# Mutating a minibinder against Cmr5

The target is the CRISPR type III-B/RAMP module-associated protein Cmr5 from Eubacteriales.

Target sequence: MLTSNDEKIRFIHEYFSKHIKNKEKFKYVEDIPFMIRNNGLFNTLMYLRDKGKEESIFVMFSNYYEIISQSDNLLIDIFNMHKELNRDYLIYTHEFYEFACQLKIYFRTI

Starting binder sequence: MTEEEAKKVVKMIIDKIRELVEKETDDPEEQKEEIEFHISLLKEAIQYVDDKELIEEAEKEIKEAEEFLKNN

A model of the two together, with the target as the first chain:
Amino acid sequence: MLTSNDEKIRFIHEYFSKHIKNKEKFKYVEDIPFMIRNNGLFNTLMYLRDKGKEESIFVMFSNYYEIISQSDNLLIDIFNMHKELNRDYLIYTHEFYEFACQLKIYFRTI
Amino acid sequence: MTEEEAKKVVKMIIDKIRELVEKETDDPEEQKEEIEFHISLLKEAIQYVDDKELIEEAEKEIKEAEEFLKNN
């Protein structure tokens, strides 16, 4: 399911306000759009997973994915889409790139 | 995902490329990288739609954006 930028911003605000206590810990969010462009969606998600275990940006992406896809298996699903050259990979690359851009903007304003 | 969702994504990428080309920026290298990324996405996305007019619009946008990149 595609979402508007307003829906993305609302989700990000709610997640950040409830789960993120230390902005300085998450400065790497400003690099996520660049990473998606240059390393691809899957490799970017792998990086995000390795950055945190709980209260993390990867968990935020995973929760967002569950809302738009009805699946709690973000990394496995994206891996399979990428490996199988599934057009859904393209759609999710677009959606997560826009999501990452909104996250970068939000992070600069708080 | 459906054919209609793929067409919607194609239209959104076209609109994004137009926005990026017209945007005034302090970082022209990042602007070029964003444009290149969306061109690549658009070239791939049109392979999944069967709307001749939309494909032609996308191909025109790709050509114009590539020309912008050469001149800037």

All structures here are predictions, and every verdict on binding is computed from them rather than measured.

## Round 1: M12E

Binder M12, in helix 1, rests against target H94. What is M12E likely to do to binding?

Likely enhance it. The glutamate forms a hydrogen bond with H94, suggesting that this histidine prefers a polar partner to a greasy one. M12E enters the baseline, the design on which further mutations are made.

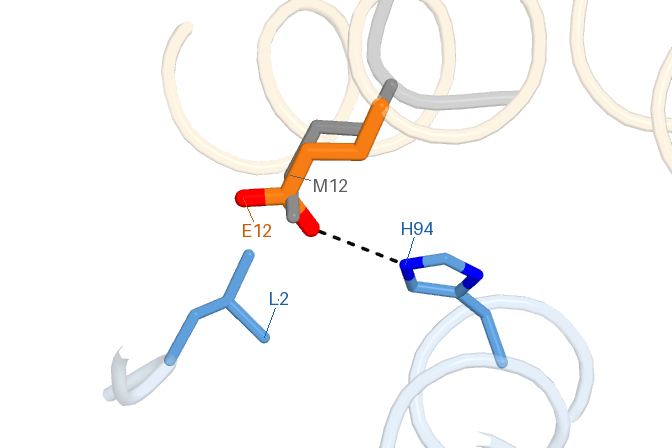
M12E near target L2 and H94, with the old side chain in gray, the new one in orange and target residues in blue. Each close-up shows one of several predicted models, with close polar atoms joined by dashes; only those that persist from model to model count as bonds in the text.

## Round 2: A6L and E30D

Binder A6, in helix 1, only grazes target R87 and I91, while E30, in helix 2, forms salt bridges with target R37 and K104. Should A6L with E30D be avoided?

No, the pair greatly boosts predicted binding, and both join the baseline. L6 settles against R87 and I91, D30 keeps only the R37 bridge, and binder K8 loses touch with target L2. Leucine plausibly fills space that alanine leaves empty, but neither mutation can be credited alone.

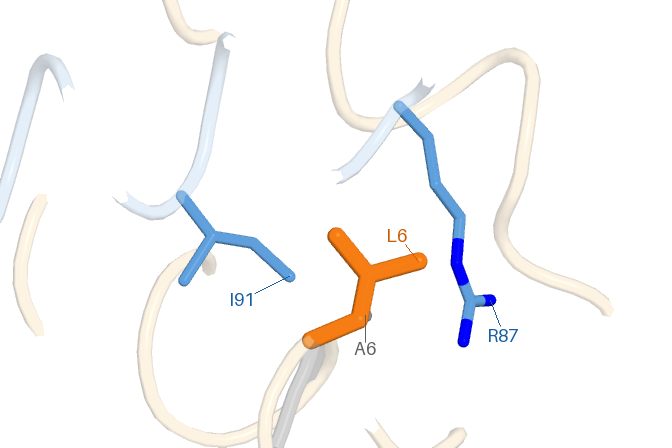
A6L beside target R87 and I91.

## Round 3: E33K and E34Y

In helix 2, binder E33 touches the target's F34, pairs with its R37 and hydrogen-bonds to its N38. Binder E34 lies against target R37 and Y97, hydrogen-bonding to the tyrosine. How do E33K and E34Y together change binding?

They sharply erode it in the prediction, so the baseline stays. The binder can no longer be placed reliably on the target. Removing two negative charges beside an arginine and adding a positive one is a likely cause, though the bulk of the new tyrosine may also matter.

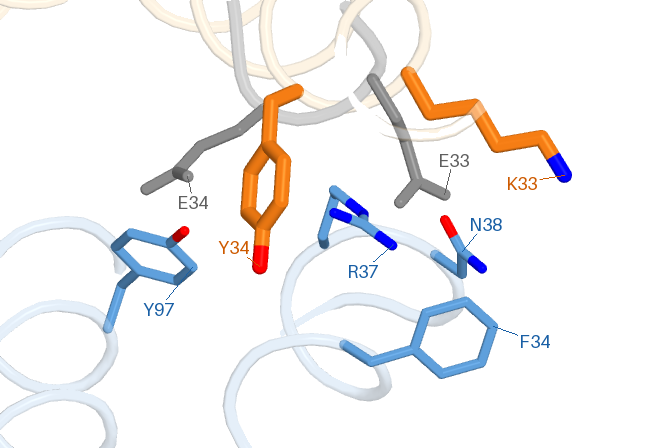
E33K and E34Y with target F34, R37, N38 and Y97.

## Round 4: E12Q

Binder E12 hydrogen-bonds from helix 1 to target H94. Does E12Q make this a better binder?

No, it is predicted to be about the same, and E12 stays. Glutamine keeps the hydrogen bond, which suggests that polar pairing with the histidine matters more here than negative charge.

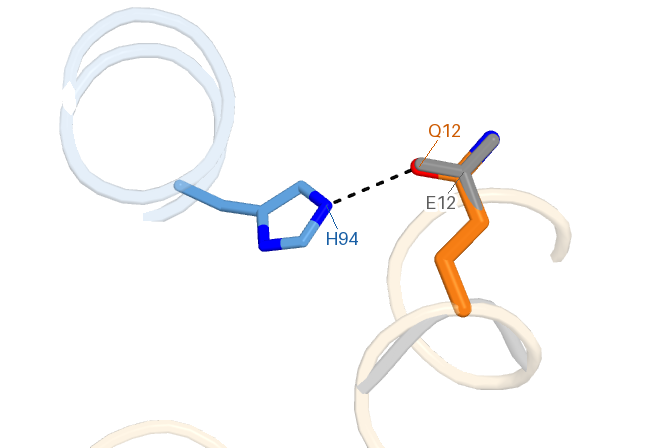
E12Q beside target H94.

## Round 5: L41Y

Binder L41, in helix 2, nestles among target L90, T93 and H94. What is L41Y likely to do to binding?

Likely diminish it greatly, so leucine stays. The tyrosine touches L90 and T93 but no longer H94, and binder M1 loses its backbone hydrogen bond to target D88. The long, rigid side chain probably fits poorly in a space suited to leucine.

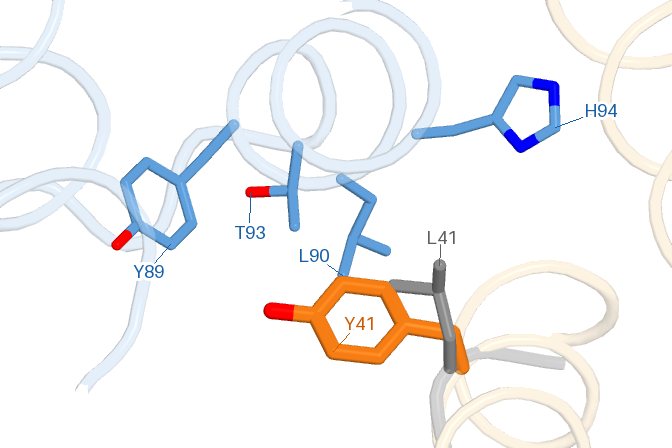
L41Y among target Y89, L90, T93 and H94.

## Round 6: F37W

The ring of binder F37, in helix 2, lies against target R37, T93 and Y97. Should F37W be avoided?

Not necessarily; it is predicted to be neutral, though the baseline keeps F37. Tryptophan holds the same partners and also reaches target I36, while the backbone hydrogen bond from binder M1 to target D88 disappears. The site seems to accept a larger aromatic ring without rewarding it.

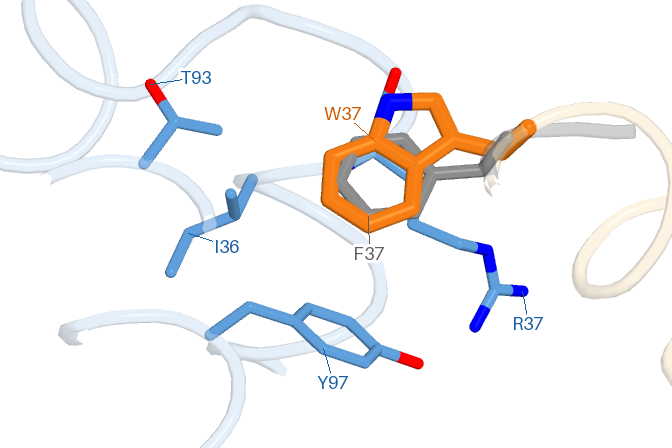
F37W with target I36, R37, T93 and Y97.

## Round 7: E33D

From helix 2, binder E33 contacts the target's F34, forms a salt bridge with its R37 and hydrogen-bonds to its N38. How does E33D change binding?

It leaves predicted binding much as it is, and E33 remains. The shorter aspartate keeps both polar interactions but gives up F34, and binder M1 again loses its backbone bond to target D88. The contact with F34 appears dispensable.

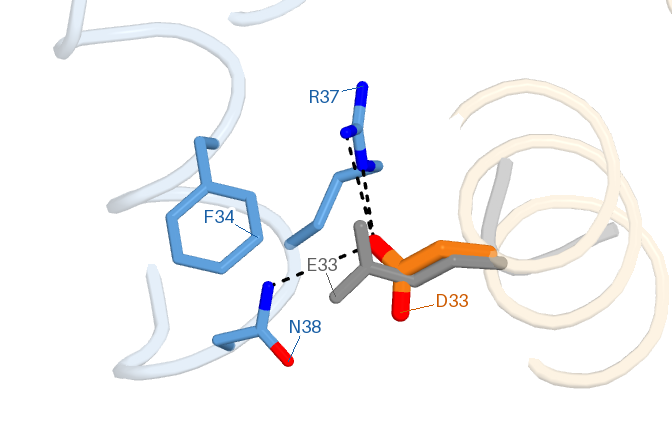
E33D near target F34, R37 and N38.

## Round 8: E34S

Binder E34, in helix 2, leans on target R37 and Y97 and hydrogen-bonds to the latter. Does E34S make this a better binder?

No, it is predicted to make a far worse one, and is not kept. Serine only brushes those residues, and binder I13 loses contact with target H94. Although polar, serine is probably too short to reproduce glutamate's packing and hydrogen bond.

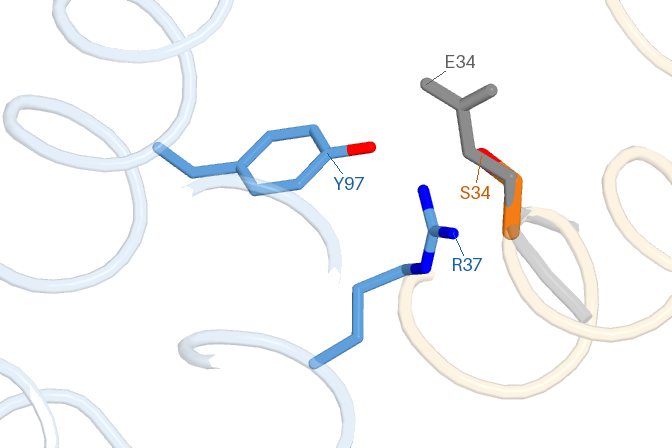
E34S beside target R37 and Y97.

## Round 9: V9T

Binder V9, in helix 1, sits against target I91 and H94. What is V9T likely to do to binding?

Likely enhance it, and T9 joins the baseline. Threonine, shaped like valine but carrying a hydroxyl, keeps the same partners, so its own contacts do not explain the gain. Nearby, binder K8 and E12 now hydrogen-bond to the backbone of target M1, and E12 also rests against that residue. The benefit may come indirectly, from a better hold on the target's N-terminus.

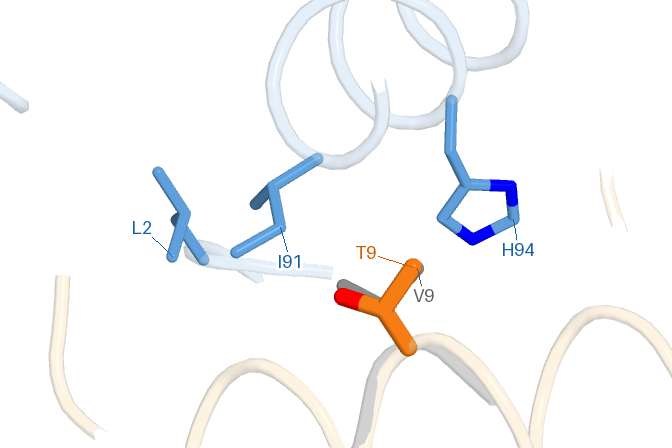
V9T with target L2, I91 and H94.

## Round 10: F37I

Binder F37 presents its ring from helix 2 to target R37, T93 and Y97. Should F37I be avoided?

Yes, predicted binding drops steeply, and F37 stays. No dependable arrangement of the complex emerges. Since tryptophan is tolerated and isoleucine is not, the site seems to need a broad aromatic face, with hydrophobicity alone falling short.

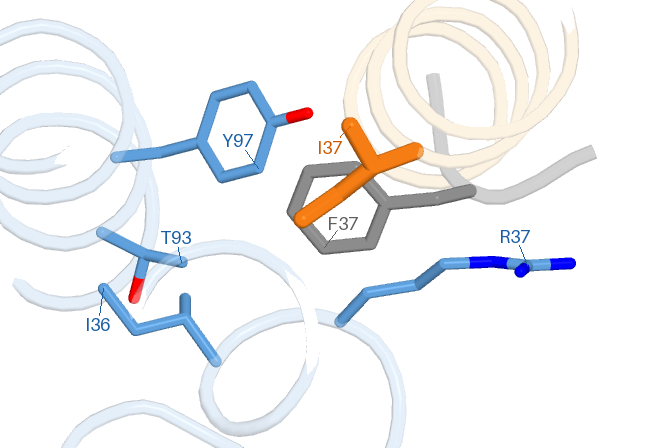
F37I with target I36, R37, T93 and Y97.

## Round 11: L6A and T9I

In helix 1, binder L6 contacts target R87 and I91, and binder T9 contacts target I91 and H94. How do L6A and T9I together change binding?

They are predicted to erode it badly, and neither is kept. A6 has no consistent partner, and I9 touches only I91. Binder M1 gains contact with target R87 but no longer rests on target L2, D88 or Y92. Losing leucine's bulk would fit with round 2 as an explanation, but isoleucine may share the blame.

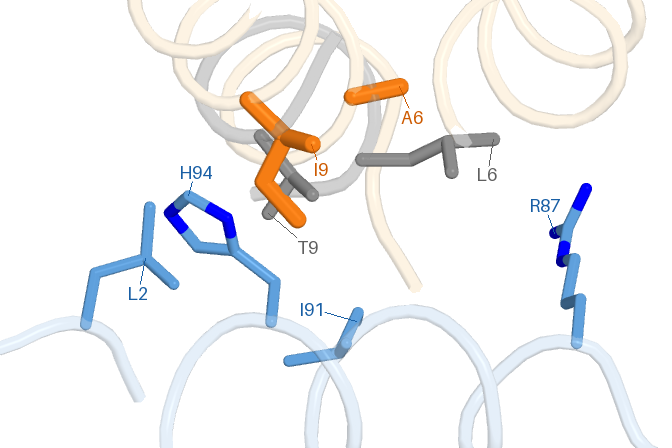
L6A and T9I near target L2, R87, I91 and H94.

## Round 12: E3D

Binder E3, early in helix 1, forms a salt bridge with target R87. Does E3D make this a better binder?

No, computed binding is about the same, so E3 stays. Aspartate keeps the bridge, suggesting that either acid serves. Binder E33 also loses its bonds to target R37 and N38, at no evident cost.

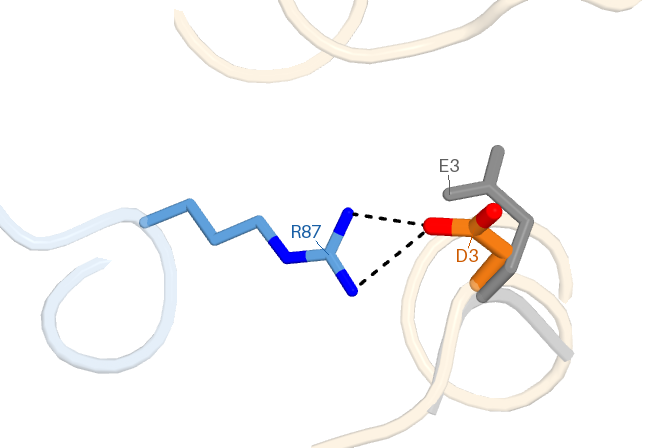
E3D beside target R87.

## Round 13: E34K

In helix 2, binder E34 lies along target R37 and both touches and hydrogen-bonds to target Y97. What is E34K likely to do to binding?

Likely diminish it severely, leaving the baseline unchanged. Lysine still touches R37 but loses Y97, and the salt bridge between binder K16 and target E98 disappears. Length alone seems insufficient: lysine cannot accept a hydrogen bond, and it brings positive charge next to an arginine.

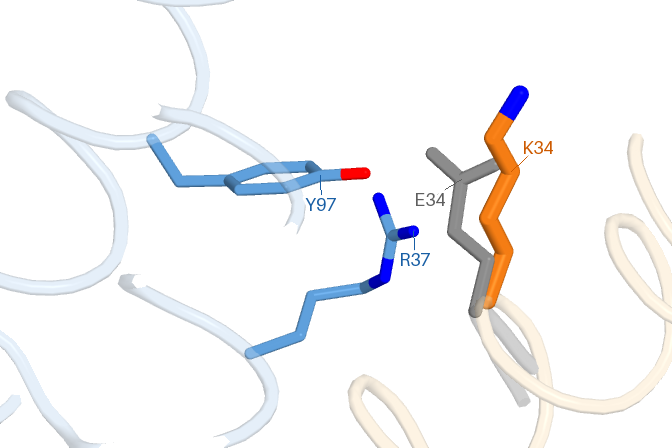
E34K beside target R37 and Y97.

## Round 14: L41Y

With T9 now in the baseline, binder L41 still sits among target L90, T93 and H94. Should L41Y be avoided in this setting?

Yes, modelled binding again falls sharply, and L41 remains. This time tyrosine touches L90 and H94 and hydrogen-bonds to the L90 backbone, but leaves T93. Binder L6, T9 and E33 lose their links to target R87, I91 and N38, respectively. The new bond apparently cannot offset the disturbance from a larger side chain.

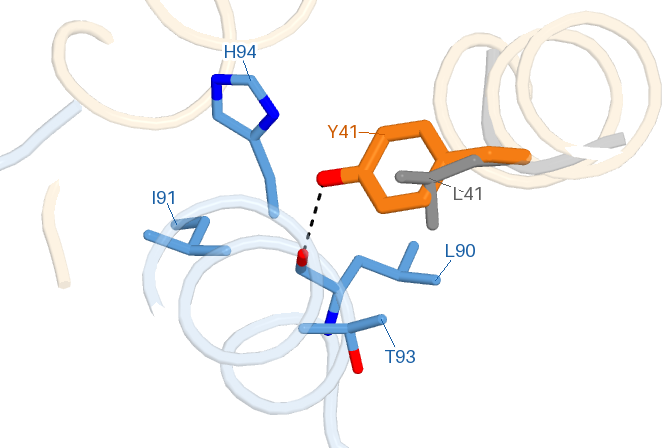
L41Y among target L90, I91, T93 and H94.

## Round 15: L41E

Binder L41 offers a nonpolar side chain from helix 2 to target L90, T93 and H94. How does L41E change binding?

It is expected to erode it heavily, and is set aside. Glutamate touches and hydrogen-bonds to H94 but abandons L90 and T93. Binder A45 picks up L90, while binder T9 loses target I91, and binder E12 and E33 lose their hydrogen bonds to target H94 and N38. The acid probably suits this partly greasy patch poorly and may compete with E12 for the histidine.

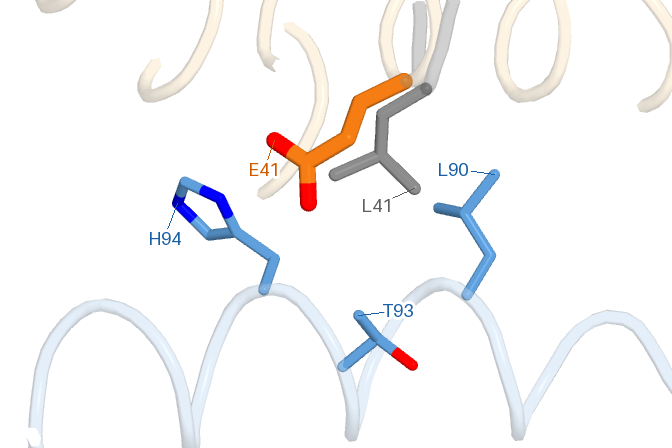
L41E among target L90, T93 and H94.

## Round 16: E3Q and F37I

Binder E3, in helix 1, pairs with the charge of target R87, and binder F37, in helix 2, covers target R37, T93 and Y97. Do E3Q and F37I make this a better binder?

No, the prediction is for a far worse one, and neither is kept. The modelled complex is too uncertain to assign contacts. F37I alone has that effect in round 10, so the lost ring probably suffices, and the effect of E3Q remains unknown.

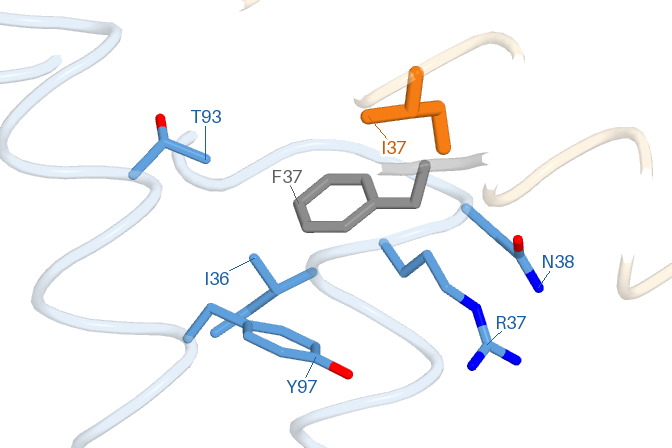
F37I with target I36, R37, N38, T93 and Y97.

## The resulting design: A6L, V9T, M12E and E30D

The best design overall is the baseline from round 9. It has a confidently modelled interface and is predicted to bind far better than the start.

Final binder sequence: MTEEELKKTVKEIIDKIRELVEKETDDPEDQKEEIEFHISLLKEAIQYVDDKELIEEAEKEIKEAEEFLKNN

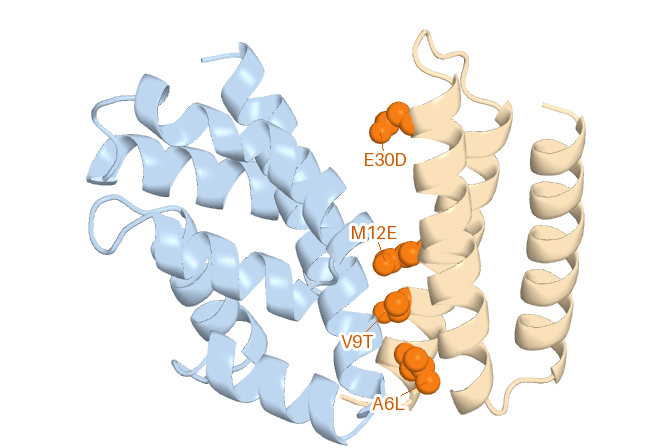
The final complex, with the target in pale blue, the binder in pale orange and side chains that differ from the start as orange spheres.

## What does Cmr5 want from a binder?

On binder helix 2, the predictions favor an aromatic ring at 37 against target R37, T93 and Y97, leucine at 41 against target L90, T93 and H94, and glutamate at 34 to reach target Y97. Acids at binder positions 30 and 33 complement target R37, and either acid works at 33.

On binder helix 1, they favor glutamate or glutamine at 12 to hydrogen-bond with target H94, threonine over valine at 9, and either acid at 3 facing target R87. Leucine at 6, against target R87 and I91, looks helpful, though the evidence comes only from paired mutations.

The predictions argue against isoleucine at binder position 37, tyrosine or glutamate at 41, serine or lysine at 34, and E33K combined with E34Y. At 41 in particular, they favor preserving a nonpolar fit over gaining a hydrogen bond.